# Mutating a nanobody against an Oceanospirillales dehydrogenase

The target is a dehydrogenase from Oceanospirillales, possibly a single domain of it: MSDSSVASFQFHRQQLAEFAEKLPVALAEVVQEEQKNELVANLAAACEALDQDHANGWHLAQNWFFSFIGNHPQLTPIVPRDLLWFLGGDCLHFLSDEEIDQFQKVEDKMADDNLSWSDAKRQIFNH

The starting nanobody, numbered sequentially along its chain, is: QVQLQESGGGLVQAGGSLRLSCAASGNNLDYYPMGWYRQAPGKEREFVAGIIGERYTKYADSVKGRFTISRDNAKNTVYLQMNSLKPEDTAVYYCAVNLGASLRSPVGPTYWGQGTQVTVSS

Co-folded model of the target and the binder:
Amino acid sequence: MSDSSVASFQFHRQQLAEFAEKLPVALAEVVQEEQKNELVANLAAACEALDQDHANGWHLAQNWFFSFIGNHPQLTPIVPRDLLWFLGGDCLHFLSDEEIDQFQKVEDKMADDNLSWSDAKRQIFNH
Amino acid sequence: QVQLQESGGGLVQAGGSLRLSCAASGNNLDYYPMGWYRQAPGKEREFVAGIIGERYTKYADSVKGRFTISRDNAKNTVYLQMNSLKPEDTAVYYCAVNLGASLRSPVGPTYWGQGTQVTVSS
């Protein structure tokens, strides 16, 4: 396990946590209280599973985001695109082939140049 | 649930070629990174080649220029064309799928096939 692989995972795991923390406010005037509570609880469960059993947690998170965007397309802009890339699978359906290629290059750049995700992303996307 | 079945292994003379296939069942894998790994006796499993989507490929230095990974999404199948085979390529070859988009995930691939033996004799 390389240091850059761990750093990439930790960055995206943190971005997922930050999204989960903001989610209740984002849903407050969009969905009914019971649906909001279910969405929040299911995402929290996916995050917990990801920490305990990466394979199961990956499936839960992928399914949560795929369903979330499918059921609430007006909220798509609040979901970071690099988080969708990170989760992968059916979530990649929401990204263009160009974006997928660019995110792969960001991760390669991190490893090759020993950069943070943010710094590597700035280099790949702003050129 | 994803299941992977490798085929195409066997015994081949040095300098020869083999084409490995990995058929996936259970799910559509169009957007999942897929790769080939190998394990020689007494050694750790090592990355050989990976493919994401239809155009991003990556190869271990030891096989670059000799091996080509490709996929056929209509058949839910990934291929490894192995040319100019050497005795050092002798190993069990495993097909694998990552659930996330990263080929560099610290947990590695999520689903593995059972492996297919490739033996290269001198």
């Amino acid at each position: 396990m390389s240091d850059s692989s761990v750093a990439s995972f930790q960055f995206h795991r943190q971005q997922l946590a930050e999204f989960a923390e903001k989610l209740p406010v984002a849903l407050a005037e969009v969905v009914q209280e019971e649906q909001k509570n279910e969405l929040v609880a299911n995402l929290a469960a996916a995050c917990e599973a990801l920490d305990q059993d990466h394979a199961n947690g990956w499936h839960l998170a992928q399914n949560w985001f795929f369903s979330f965007i499918g059921n609430h397309p007006q909220l798509t802009p609040i979901v970071p695109r690099d988080l969708l890339w990170f989760l992968g699978g059916d979530c990649l359906h929401f990204l263009s082939d160009e974006e997928i290629d660019q995110f792969q290059k960001v991760e390669d750049k991190m490893a090759d140049d020993n950069l943070s995700w943010s710094d590597a992303k700035r280099q790949i996307f702003n050129h | 649930q994803v299941q992977l079945q490798e085929s195409g292994g066997g015994l081949v003379q040095a300098g020869g070629s083999l084409r490995l296939s990995c058929a996936a069942s259970g799910n559509n894998l169009d957007y999942y990174p897929m790769g080939w790994y190998r394990q020689a006796p007494g050694k750790e499993r090592e990355f050989v080649a990976g493919i994401i989507g239809e155009r991003y490929t990556k190869y271990a230095d030891s096989v670059k220029g000799r091996f080509t990974i490709s996929r056929d999404n209509a058949k839910n199948t990934v291929y490894l064309q192995m040319n100019s085979l050497k005795p050092e390529d002798t190993a069990v070859y495993y097909c694998a799928v990552n659930l996330g988009a990263s080929l560099r995930s610290p947990v590695g691939p999520t689903y593995w096939g059972q492996g297919t033996q490739v033996t290269v004799s001198s």

All structures and binding effects here are computed predictions rather than measurements.

## Tyr31 to Gly and Tyr111 to Asn

The first candidate replaces Tyr31 in CDR1 with Gly and Tyr111 in CDR3 with Asn. The starting nanobody cannot be placed reliably on the target, so neither tyrosine has known partners. By the model, the candidate is less likely to bind. Its placement is also uncertain, leaving no contacts to explain the decline.

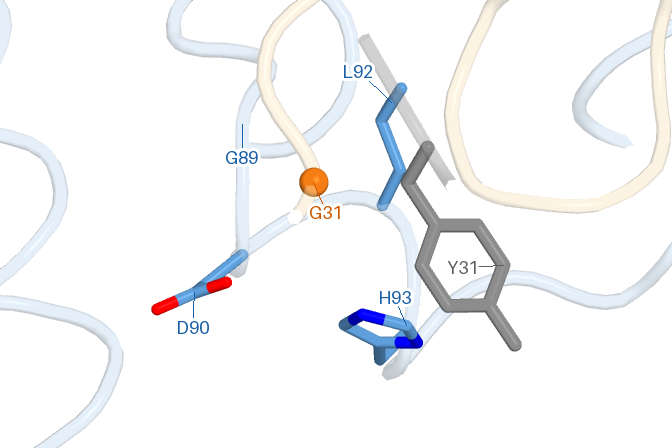
Tyr31 to Gly near target Gly89, Asp90, Leu92 and His93, with the old side chain gray, the new one orange and target residues blue. Each close-up shows one of several predicted models, with close polar atoms joined by dashes; the text goes by what most predictions agree on, which may be fewer bonds.

## Arg55 to Pro and Gly100 to Leu

Again from the starting sequence, Arg55 in CDR2 becomes Pro and Gly100 in CDR3 becomes Leu; neither original residue has dependable contacts. Binding is predicted to be less likely. Both mutations could restrict loop motion, but with the docking unresolved, neither can be blamed.

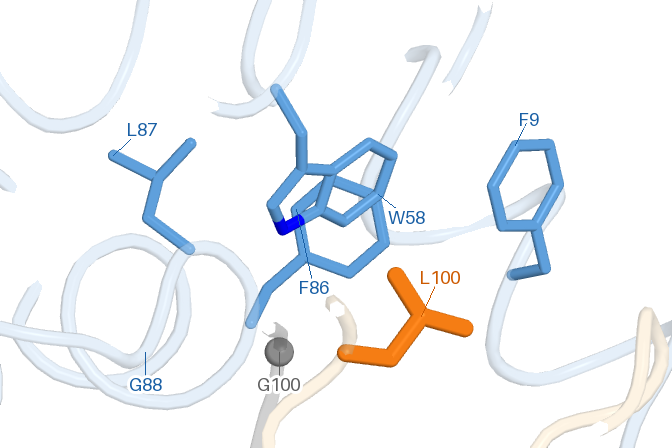
Gly100 to Leu near target Phe9, Trp58, Phe86 and Leu87.

## Tyr31 to Asn and Gly53 to Arg

Here Tyr31 becomes Asn and Gly53 in CDR2 becomes Arg, both without established partners beforehand. The model makes this candidate far more likely to bind, and it becomes the parent sequence.

A defined interface now appears. Asn31 lies against target Gly89 and Leu92, while Arg53 forms a salt bridge with target Asp97 and rests on Ile100. Arginine plausibly suits this spot by offering both a positive tip and a nonpolar stem, although the two mutations share the credit.

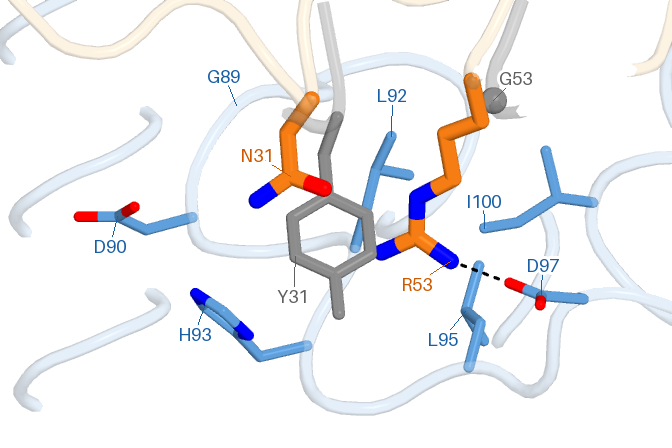
Tyr31 to Asn and Gly53 to Arg, with target Gly89, Leu92, Asp97 and Ile100.

## Arg53 to Tyr

Arg53, which engages target Asp97 and Ile100, is exchanged for Tyr. The candidate is less likely to bind, by the model. The ring still meets Ile100, as binder Tyr56 now does, but the salt bridge is gone and binder Asn31 leaves target Leu92. Nonpolar contact apparently cannot replace the charge pair.

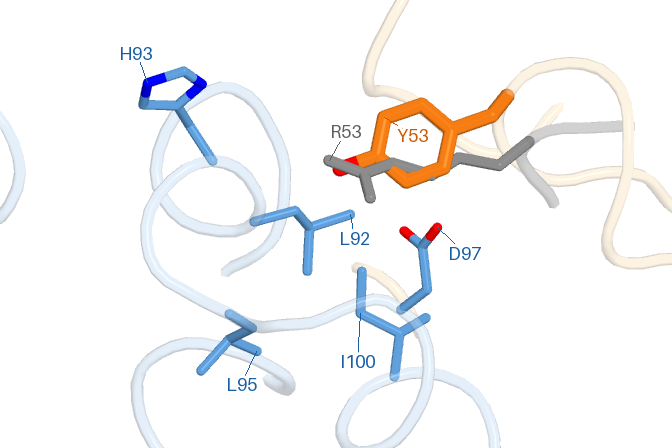
Arg53 to Tyr beside target Leu92, Asp97 and Ile100.

## Pro106 to Met

Pro106 in CDR3 sits against target Ser5, Val6 and Phe9. With Met there, the computed likelihood of binding falls. Methionine finds no lasting partner. Binder Arg104 gains a salt bridge to target Asp112, but in CDR2, Arg55 loses its bridge to target Asp101. The longer side chain may fit poorly and displace the nanobody.

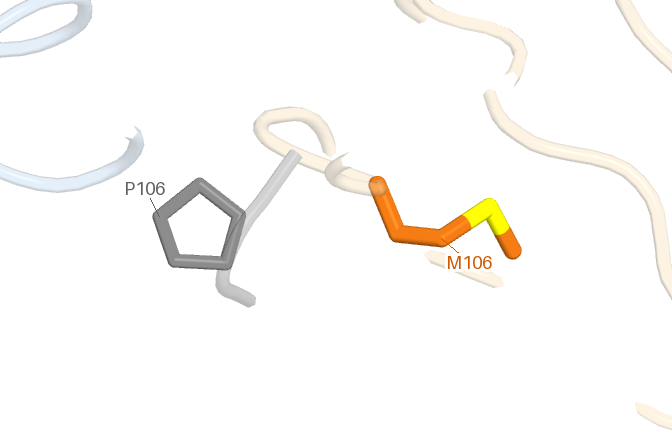
Pro106 to Met, with the old binder laid onto the new pose and no target residue near enough to draw.

## Arg53 to Lys and Tyr111 to Arg

This candidate puts Lys in place of Arg53, the partner of target Asp97 and Ile100, and Arg in place of Tyr111, which hydrogen-bonds to target His59. By the model it is far less likely to bind, and it can no longer be docked with confidence. Keeping a positive charge at 53 is not enough in this combination, though either mutation could be responsible.

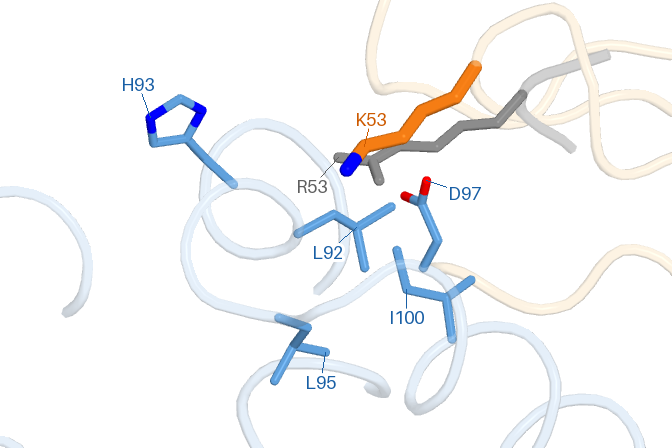
Arg53 to Lys near target Leu92, His93, Asp97 and Ile100.

## Ser102 to Asn

Ser102 in CDR3 hydrogen-bonds to target Glu107. Mutating it to Asn makes binding less likely in the model. Asparagine touches target Trp85 and Glu107 without keeping that bond, and binder Arg55 again parts from target Asp101, although other contacts form. The short hydroxyl probably has the better reach for this carboxylate.

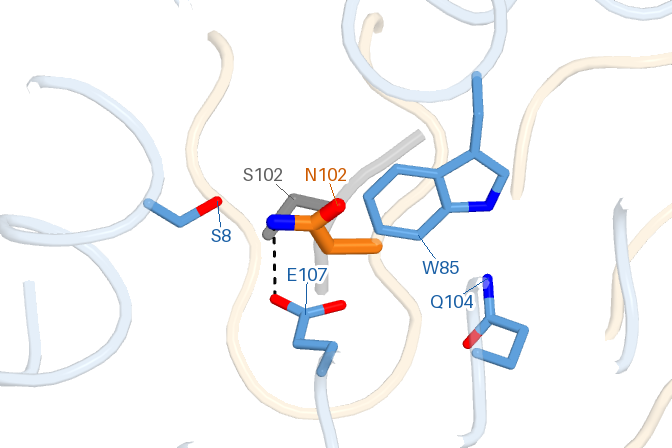
Ser102 to Asn with target Trp85, Gln104 and Glu107.

## Arg55 to Glu and Val107 to Ile

Arg55, which touches target Asp97 and pairs with Asp101, becomes Glu, while Val107 in CDR3, which contacts target His54, becomes Ile. The pair leaves the nanobody less likely to bind, by the model. Ile107 reaches target Trp58 as well as His54, but Glu55 makes no persistent contact. Repulsion from the two aspartates is a reasonable suspect, though neither mutation is tested alone.

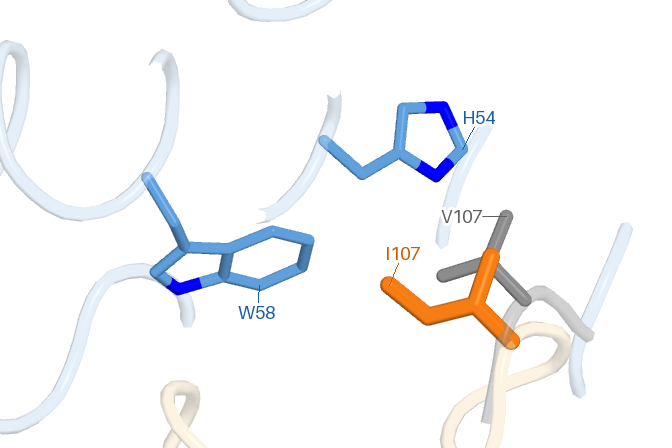
Val107 to Ile beside target His54 and Trp58.

## Tyr111 to Asp

Tyr111, the hydrogen-bond partner of target His59, now changes alone, to Asp. The model finds this candidate less likely to bind. Aspartate does not hold on to the target, and neighboring Thr110 lets go of target Ala55. It is probably too short to span the gap that tyrosine crosses.

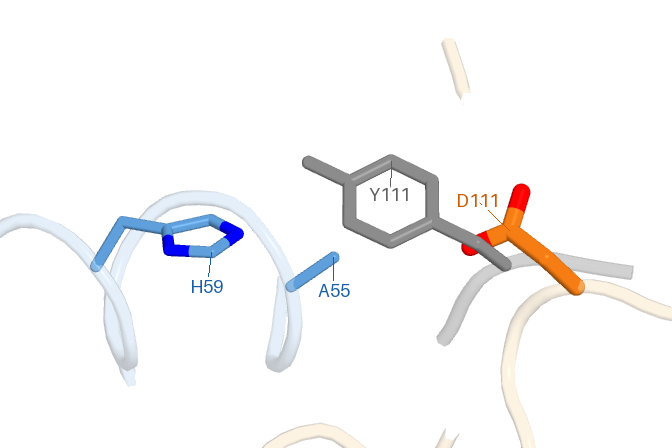
Tyr111 to Asp near target Ala55 and His59.

## Arg53 to Asp

Arg53 is next replaced by Asp, reversing the charge that faces target Asp97 beside Ile100. Binding becomes far less likely, by the model, and no trustworthy arrangement of the complex remains. Like charges would meet where the salt bridge was, and this single mutation suggests that the interface depends heavily on position 53.

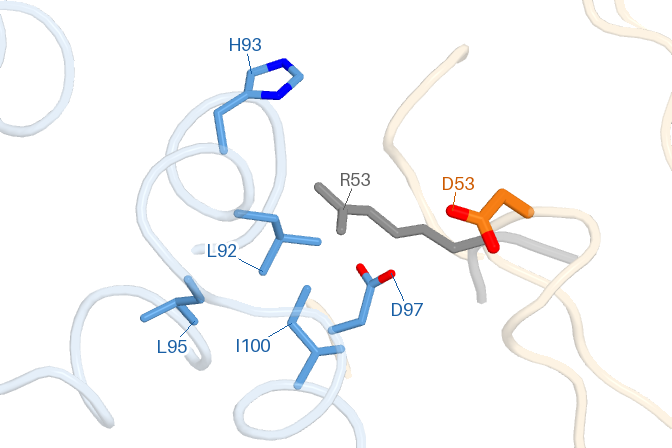
Arg53 to Asp near target His93, Asp97 and Ile100.

## Leu99 to Thr

Leu99 in CDR3 nestles against target Ala55, Trp58 and His59, and its backbone hydrogen-bonds to Gln62. The Thr candidate is predicted to be less likely to bind. It keeps His59 and Gln62 and adds a main-chain hydrogen bond with target Gly89, but gives up Ala55 and Trp58. Binder Ala101 also loses its main-chain bond to target Phe86. Threonine seems too small and polar to cover this patch.

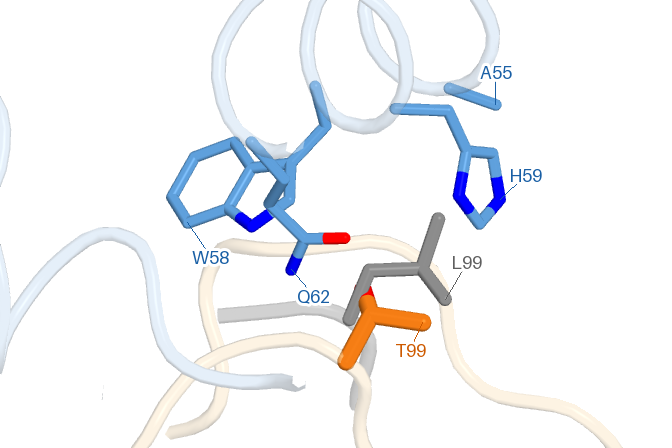
Leu99 to Thr with target Ala55, Trp58, His59 and Gln62.

## Ile52 to Leu

Ile52 in CDR2, which leans on target Gln104, changes to its isomer Leu. By the model this candidate is more likely to bind, and it takes over as the parent sequence.

Leu52 contacts target Leu92 instead, and binder Tyr56 gains hydrogen bonds to target Asp97. In exchange, Asn31 leaves target Leu92 and Arg55 loses its bridge to target Asp101. Moving the side-chain branch outward may help by giving this hydrophobic residue a hydrophobic partner.

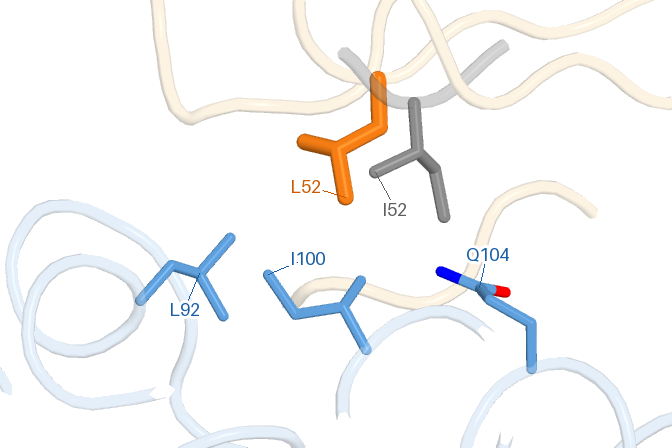
Ile52 to Leu among target Leu92, Ile100 and Gln104.

## Pro106 to Gly

In the new parent, Pro106 rests on target Met1. Substituting Gly gives a candidate the model considers more likely to bind, and the mutation is carried forward.

Glycine only grazes target Met1 and Ser5, so the benefit probably lies elsewhere. Binder Ala101 bonds to the main chain of target Phe86, Arg104 settles against target Glu107, and Asn31 regains target Leu92, although Arg53 loses a hydrogen bond to that leucine's backbone. Given the methionine result, a small, flexible residue may let CDR3 seat better.

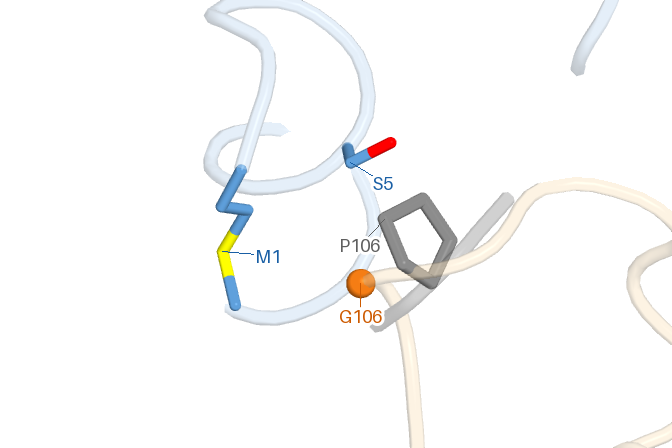
Pro106 to Gly near target Met1 and Ser5.

## Arg53 to Ile

Arg53 still forms its salt bridge with target Asp97 in this parent. With Ile in its place, the nanobody is far less likely to bind, by the model. Isoleucine has no stable contact, and binder Asn31 slips off target Leu92. It presumably lacks both the reach and the charge this site favors.

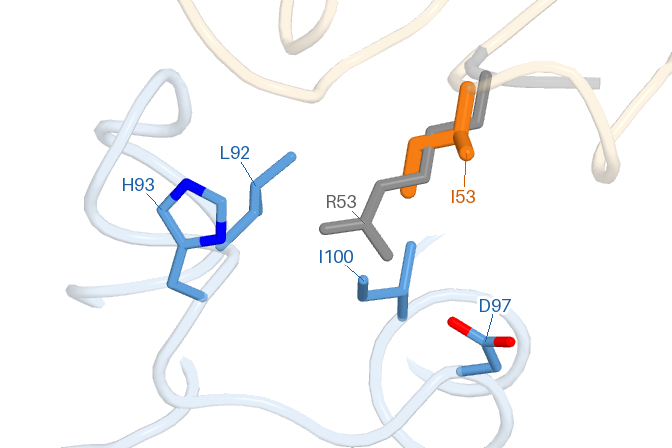
Arg53 to Ile near target Leu92, Asp97 and Ile100.

## Leu99 to Asp

Leu99, still against target Ala55, Trp58 and His59 and bonded through its backbone to Gln62, becomes Asp. The modelled likelihood of binding drops sharply. Trp58 and Gln62 remain in contact, but Ala55 and His59 do not, and binder Ala101, Arg104 and Val107 all lose contacts. Pressing a carboxylate against a largely nonpolar surface probably adds a desolvation cost to the lost packing seen with threonine.

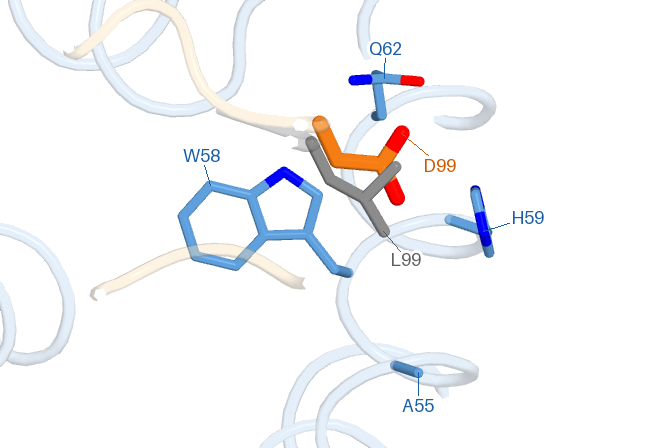
Leu99 to Asp with target Ala55, Trp58, His59 and Gln62.

## Tyr56 to Trp

Tyr56 in CDR2, which now only brushes target Asp101, is enlarged to Trp. By the model the candidate is about as likely to bind as the parent sequence, which is retained. The indole spreads over target Asp97, Ile100, Asp101 and Gln104 and hydrogen-bonds to Asp101. The contacts do not explain why this brings no gain.

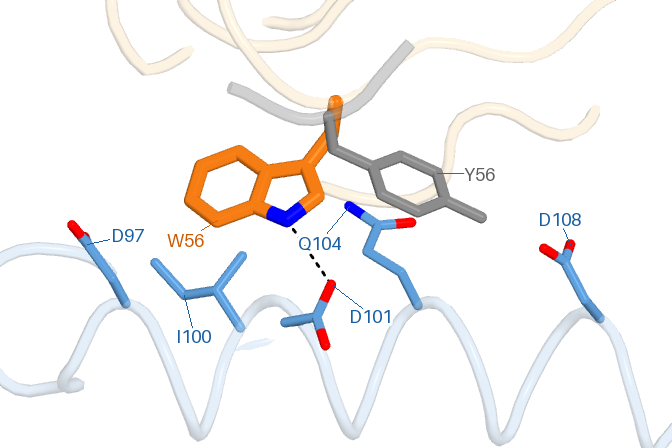
Tyr56 to Trp with target Asp97, Ile100, Asp101 and Gln104.

## What this target wants from a binder

The best design combines Tyr31 to Asn, Ile52 to Leu, Gly53 to Arg and Pro106 to Gly. It has a confidently predicted interface and is, by the model, far more likely to bind than the starting nanobody.

Its sequence is: QVQLQESGGGLVQAGGSLRLSCAASGNNLDNYPMGWYRQAPGKEREFVAGILRERYTKYADSVKGRFTISRDNAKNTVYLQMNSLKPEDTAVYYCAVNLGASLRSGVGPTYWGQGTQVTVSS

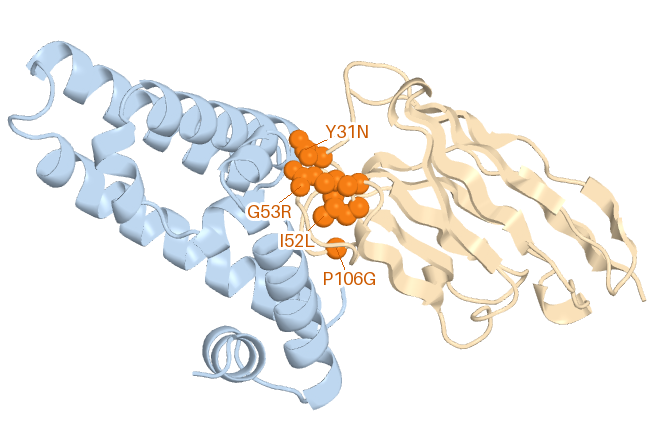
The whole final complex, with the target pale blue, the binder pale orange and side chains that differ from the start as orange spheres.

The predictions favor a long, positive arginine at binder position 53, facing target Asp97, and leucine at 99, covering target Ala55, Trp58 and His59. They also prefer leucine at 52 against target Leu92, a small hydroxyl at 102 for target Glu107, glycine at 106, and tyrosine over aspartate at 111.

Around these, binder Asn31 and Tyr32 hydrogen-bond to target His93 and Gln62 respectively, Lys58 pairs with target Asp108, and Ala101, Val107 and Pro109 supply nonpolar packing, though none of these contributions is tested alone.

The predictions argue against acidic residues facing the target's aspartates, uncharged replacements at 53, small polar or charged residues at 99, and a long side chain at 106. Extra contact is not enough by itself, as tryptophan at 56 shows.